Interviewer: How does a nanobody grip a site where small alanines and greasy side chains lie beside exposed acids? The target is a Roadblock/LAMTOR2 domain-containing protein, and both chains are numbered sequentially.

The target sequence is MDYDALAAELRKLRENVSGVTDTVIAATDGIPILTDVAKRVEPAHISALAAADLGIARQAAEVIGLGKLSQTVVFGSAGYMAVYAIGGMSLMVVLGDEGLNLGRLIYETRPVIERVNSILAS

The starting nanobody is QVQLVESGGGVVQAGGSLRLSCAASGSTSNIFIMAWYRQAPGNVRRLVAAINAATGRSNYEDSVRGRFTISRDNAENTVSLQMNSLKPEDTAIYYCNVLTFSTAAGKFDSSWGQGTQVTVSS

Designer: It has to cover nonpolar surface while giving polar groups partners to replace water. Every structure and outcome here is computed, with nothing measured in an assay. Each mutant is compared with the baseline, the best design so far.

Interviewer: Nanobody Arg57, in CDR2, lies against the target's loop residue Asp29 and forms a salt bridge with it. True or false: Arg57Leu strengthens predicted binding.

Designer: False; predicted binding gets much weaker. No reliable pose emerges, probably because leucine leaves that acid without its positive partner.

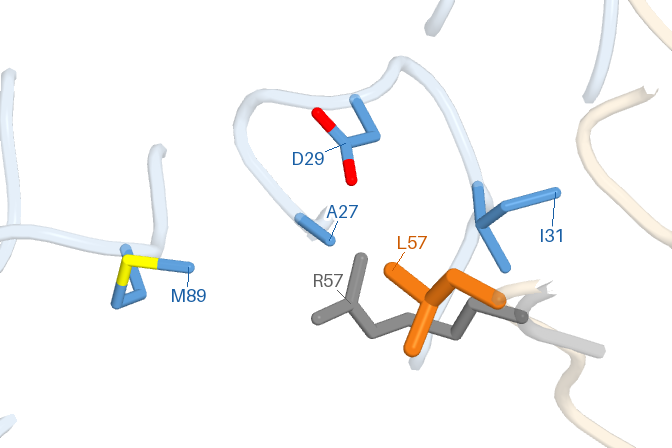
Arg57Leu near target Asp29 and Ile31, with the old side chain gray, the new one orange and target residues blue. Here and below, any dashes link polar atoms that lie close in one sampled model; the discussion ignores those that don't recur across predictions.

Interviewer: Ser110, in the nanobody's CDR3, hydrogen-bonds to target Glu42. Should Ser110Asp be avoided?

Designer: Yes, modelled binding drops sharply, and the placement becomes uncertain. Aspartate likely sets one negative charge against another.

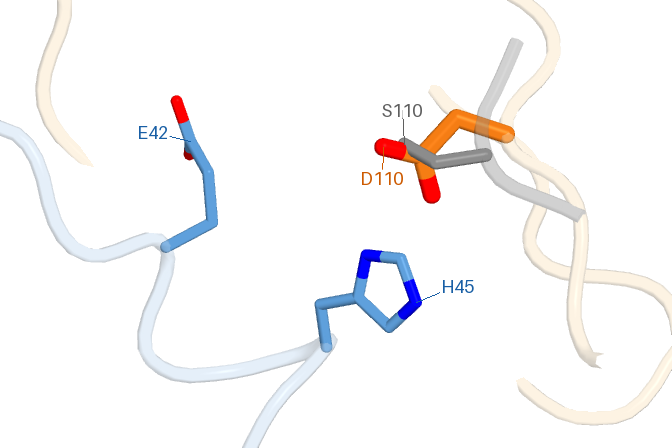
Ser110Asp with target Glu42 and His45.

Interviewer: CDR3's Leu99 rests on the target's helical Ala44 and His45. Suppose I claim that Leu99Arg and the baseline bind about equally.

Designer: The prediction disagrees: the mutant binds far worse, with no dependable pose. A long, charged side chain may be hard to bury against this helix.

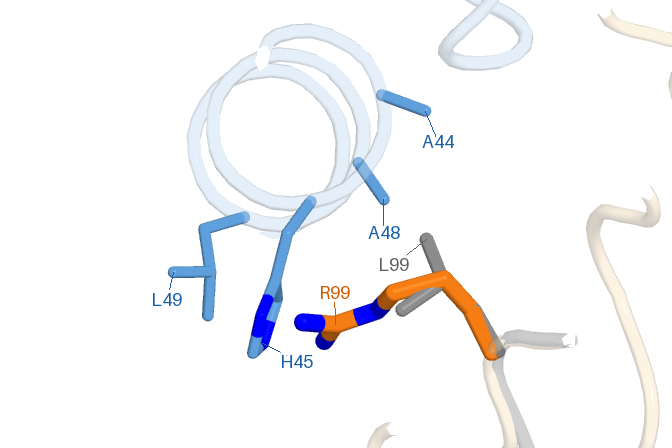
Leu99Arg laid onto the baseline pose, with target Ala44 and His45.

Interviewer: Phe108, also in CDR3, covers target Ala48, Leu49 and Ala52. What affinity change is expected for Phe108Tyr?

Designer: A large predicted decrease. The complex no longer settles convincingly; perhaps the added hydroxyl crowds this nonpolar patch or loses water without finding a partner.

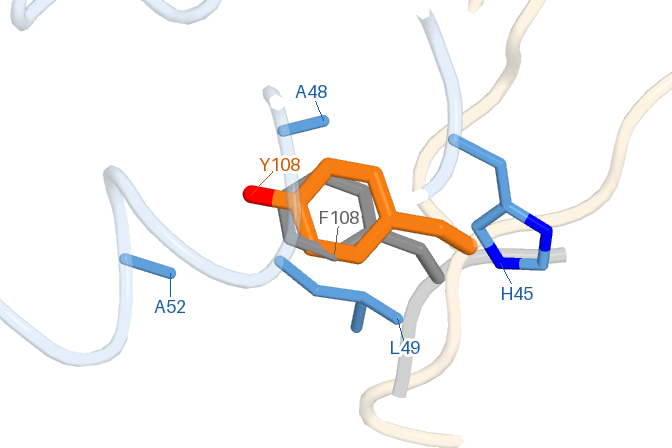
Phe108Tyr with target Ala48, Leu49 and Ala52.

Interviewer: Asn52, in CDR2, touches target Asp29 and Ile31 and hydrogen-bonds to Asp29's backbone. Is Asn52Ser an upgrade?

Designer: No, it's a steep predicted downgrade, without a trustworthy pose. Serine can form hydrogen bonds, but may be too short to reach that backbone.

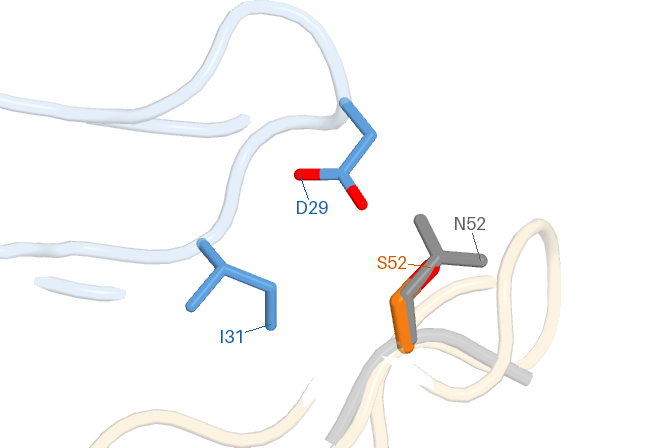
Asn52Ser laid onto the baseline pose, with target Asp29 and Ile31.

Interviewer: Back to nanobody Arg57 and its salt bridge with target Asp29. Is it true that Arg57Tyr strengthens binding?

Designer: No, computed binding is far weaker and the docking is unclear. Tyrosine offers a hydrogen-bond donor but, like leucine, lacks the charge that seems to matter here.

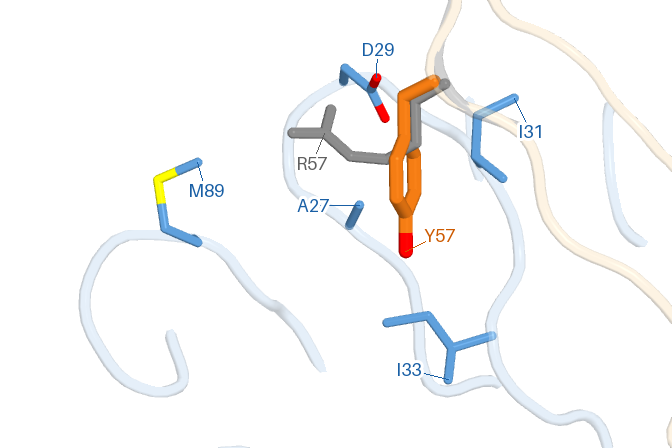
Arg57Tyr with target Asp29, Ile31 and Ile33.

Interviewer: Phe32, in CDR1, leans on target Ala48. Should we avoid Phe32Tyr?

Designer: No, it boosts predicted binding and becomes the baseline. The ring still meets Ala48, and the residue gains a hydrogen bond to the target's Asp29 backbone. The hydroxyl presumably helps because it has a partner within reach.

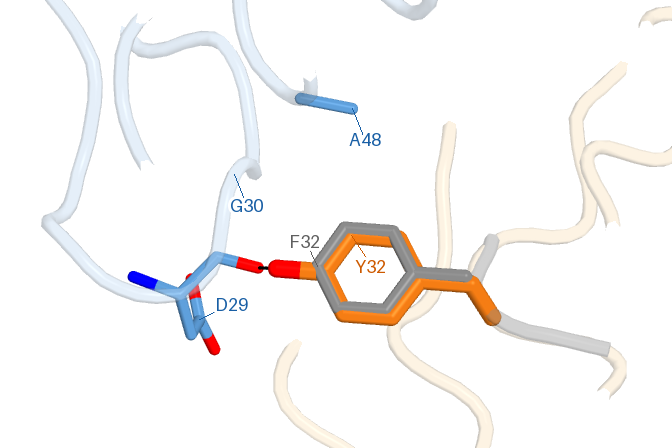
Phe32Tyr with target Asp29, Gly30 and Ala48.

Interviewer: Nanobody Leu99 contacts target Ala44 and His45. True or false: Leu99Ala binds about as well as this baseline.

Designer: False; it is predicted to bind far worse, and its pose is doubtful. A lone methyl group probably leaves a gap against the helix.

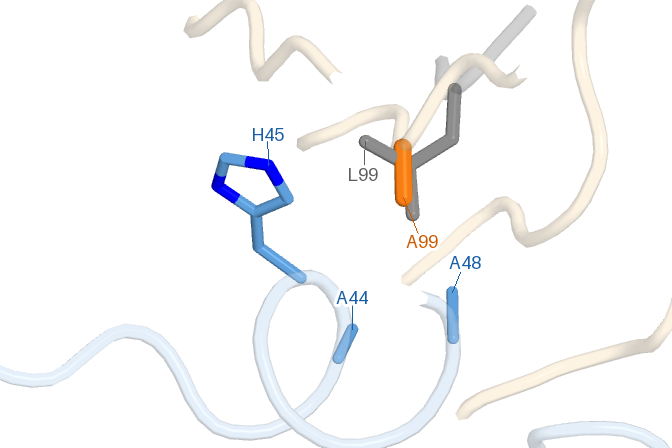
Leu99Ala with target Ala44, His45 and Ala48.

Interviewer: What change is expected from Asn52Val, at the nanobody residue that hydrogen-bonds to the target's Asp29 backbone?

Designer: A large fall in predicted affinity, with no credible arrangement of the chains. Valine's side chain cannot donate a hydrogen bond, which may be the cause.

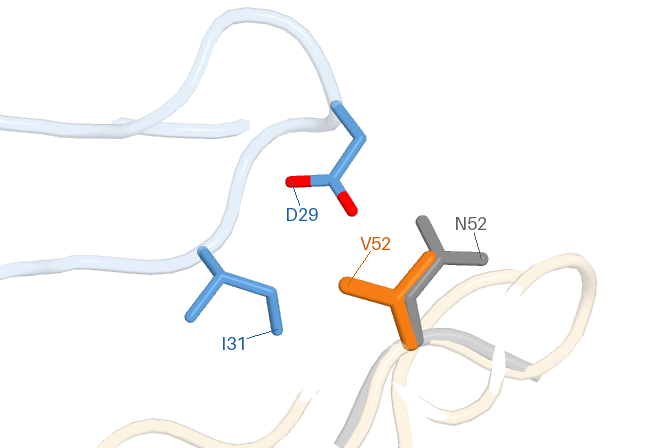
Asn52Val laid onto the baseline pose, with target Asp29 and Ile31.

Interviewer: Nanobody Phe108 spans target Ala48, Leu49 and Ala52. Does Phe108Leu improve on the baseline?

Designer: No, it's a predicted downgrade. Leucine keeps Ala48 and Leu49 but misses Ala52. Nanobody Tyr32 also loses its hydrogen bond, and framework Tyr37 loses its hold on target Pro43 and the Ala44 backbone. The smaller side chain may let the whole interface shift.

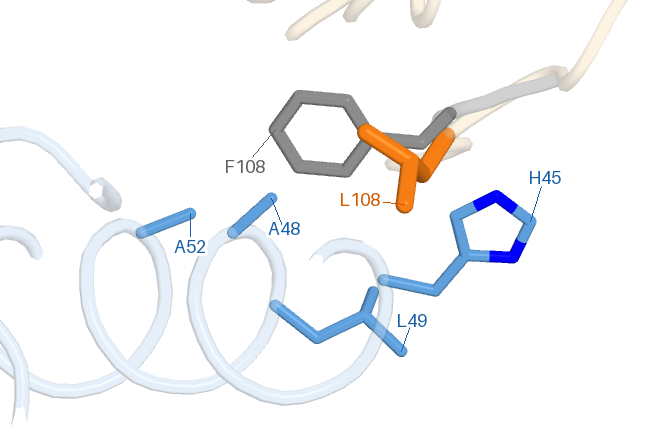
Phe108Leu with target Ala48, Leu49 and Ala52.

Interviewer: Take nanobody Leu99 again, on target Ala44 and His45. True or false: Leu99Val strengthens binding.

Designer: True, predicted binding improves, and the substitution is carried forward. Valine keeps both contacts, while the backbone of nanobody Phe108 gains a hydrogen bond to His45. A compact branched residue may let CDR3 sit closer while still filling the space. There is a cost at target Asp29, which loses packing from nanobody Asn52 and Arg57 and a hydrogen bond from Thr55.

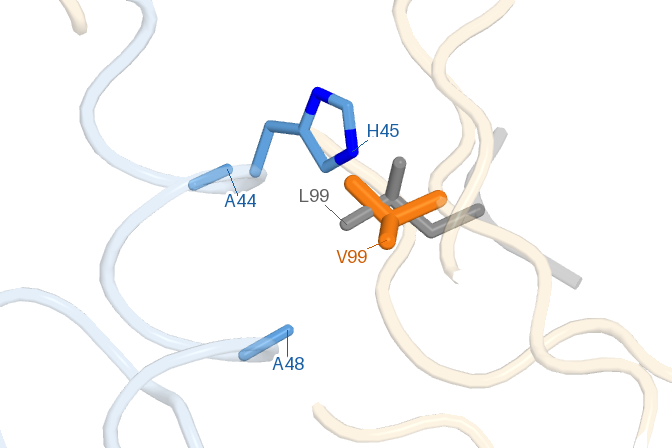
Leu99Val with target Ala44, His45 and Ala48.

Interviewer: Nanobody Asn52 now touches target Ile31 and still bonds to the Asp29 backbone. Is Asn52Arg one to avoid?

Designer: No, it raises predicted affinity and joins the baseline. Arginine makes the same contacts, so they don't explain the gain. Positive charge near Asp29 could help, although no new salt bridge appears.

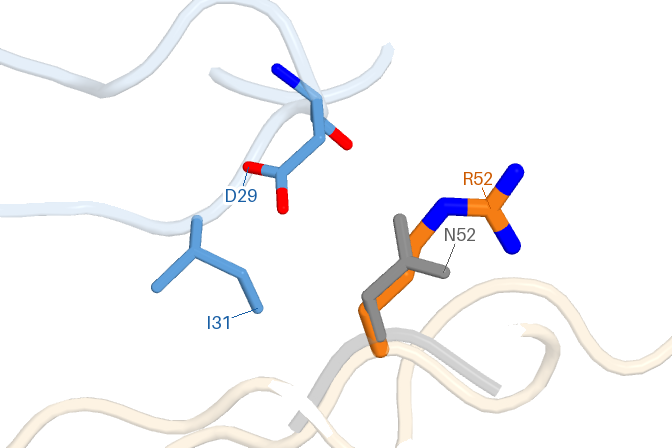
Asn52Arg with target Asp29 and Ile31.

Interviewer: In this baseline, nanobody Arg57 pairs with target Asp29 and lies against Ile31. Would Arg57Tyr now leave binding about equal?

Designer: No, it is again predicted to bind far worse, with no settled pose. The arginine at nanobody position 52 apparently cannot stand in for the lost salt bridge.

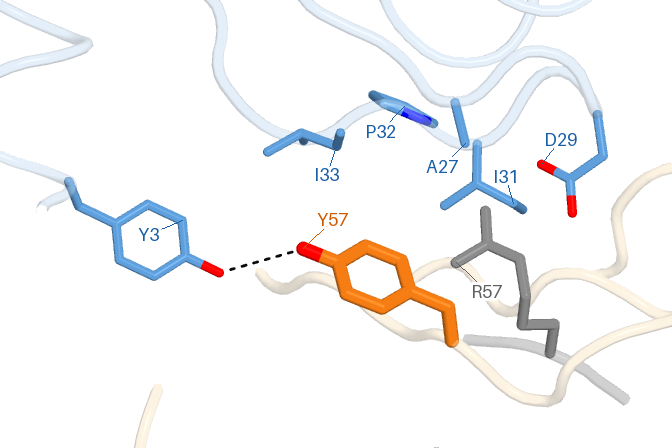
Arg57Tyr with target Asp29, Ile31 and Pro32.

Interviewer: Nanobody Phe108 covers target Ala48, Leu49 and Ala52, with its backbone bonded to His45. What is expected of Phe108Gln?

Designer: A large decrease in computed affinity, and an unreliable pose. A flexible polar amide is probably a poor cover for hydrocarbon.

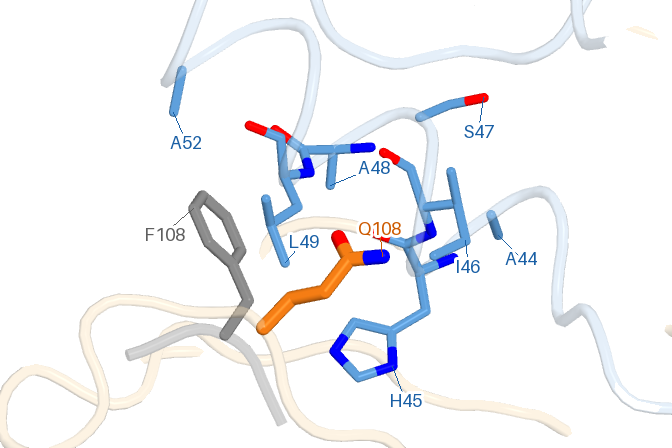
Phe108Gln laid onto the baseline pose, with target His45, Ala48, Leu49 and Ala52.

Interviewer: Starting from those same contacts, is Phe108Leu an upgrade on the present baseline?

Designer: No, the predicted downgrade is large this time. The backbone bond to target His45 survives, as does contact with Ala48 and Leu49, but Ala52 is again uncovered. Nanobody Arg52 loses its backbone partner at target Asp29, and Val99 slips off target Ala44. Being hydrophobic seems insufficient without the ring's reach.

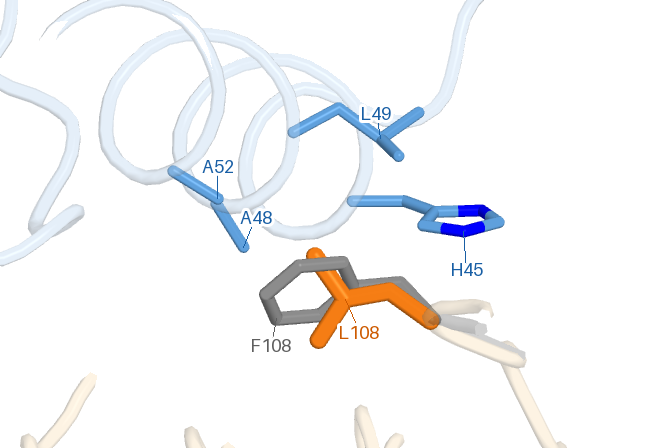
Phe108Leu with target His45, Ala48, Leu49 and Ala52.

Interviewer: The nanobody's Ile33, in CDR1, nestles against target Gly30 and Ile31. True or false: Ile33Tyr strengthens binding.

Designer: False; modelled binding gets far weaker, with no clear docking. The ring may be too bulky for such a close approach to the loop.

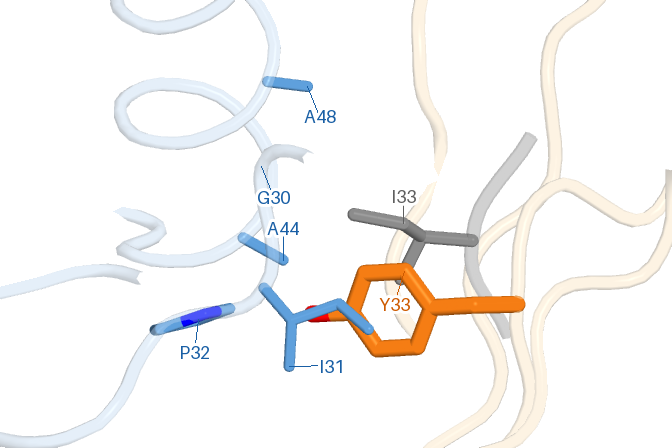
Ile33Tyr with target Gly30, Ile31 and Pro32.

Interviewer: Which design comes out best overall?

Designer: Phe32Tyr+Asn52Arg+Leu99Val, which is predicted to bind far better than the starting nanobody and has a confidently modelled interface.

Its sequence is QVQLVESGGGVVQAGGSLRLSCAASGSTSNIYIMAWYRQAPGNVRRLVAAIRAATGRSNYEDSVRGRFTISRDNAENTVSLQMNSLKPEDTAIYYCNVVTFSTAAGKFDSSWGQGTQVTVSS

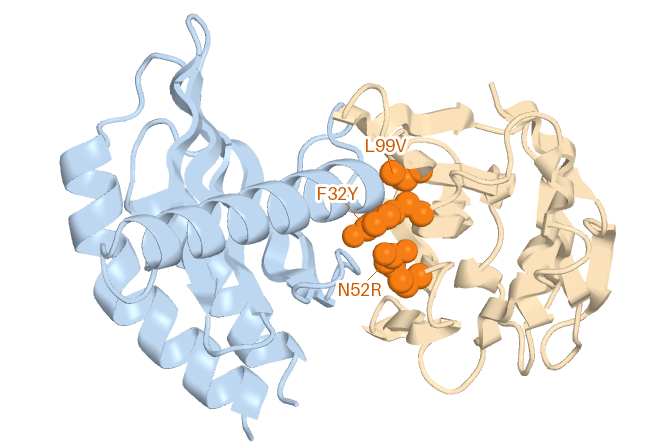
The final complex, with the target pale blue, the nanobody pale orange and the substituted side chains as orange spheres.

Interviewer: So what does this target want from a binder?

Designer: At the target's Asp29 loop, the predictions favor positive charge and hydrogen-bond donors with enough reach: nanobody Arg57 for the carboxylate, and Tyr32 and Arg52 for the backbone. They also prefer isoleucine to tyrosine at nanobody position 33.

On the target's helix, they favor closely fitted hydrophobic side chains: nanobody Val99 against Ala44 and His45, and Phe108 across Ala48, Leu49 and Ala52. Beside target Glu42, they prefer the neutral nanobody Ser110 to an acid. Framework Tyr37, Leu47 and Trp112 also contact the target, though no mutant tests them.

In the nanobody, the predictions argue against removing the charge at 57, serine or valine at 52, alanine or arginine at 99, and smaller or more polar replacements at 108. A hydroxyl appears worth adding only where the target offers it a partner.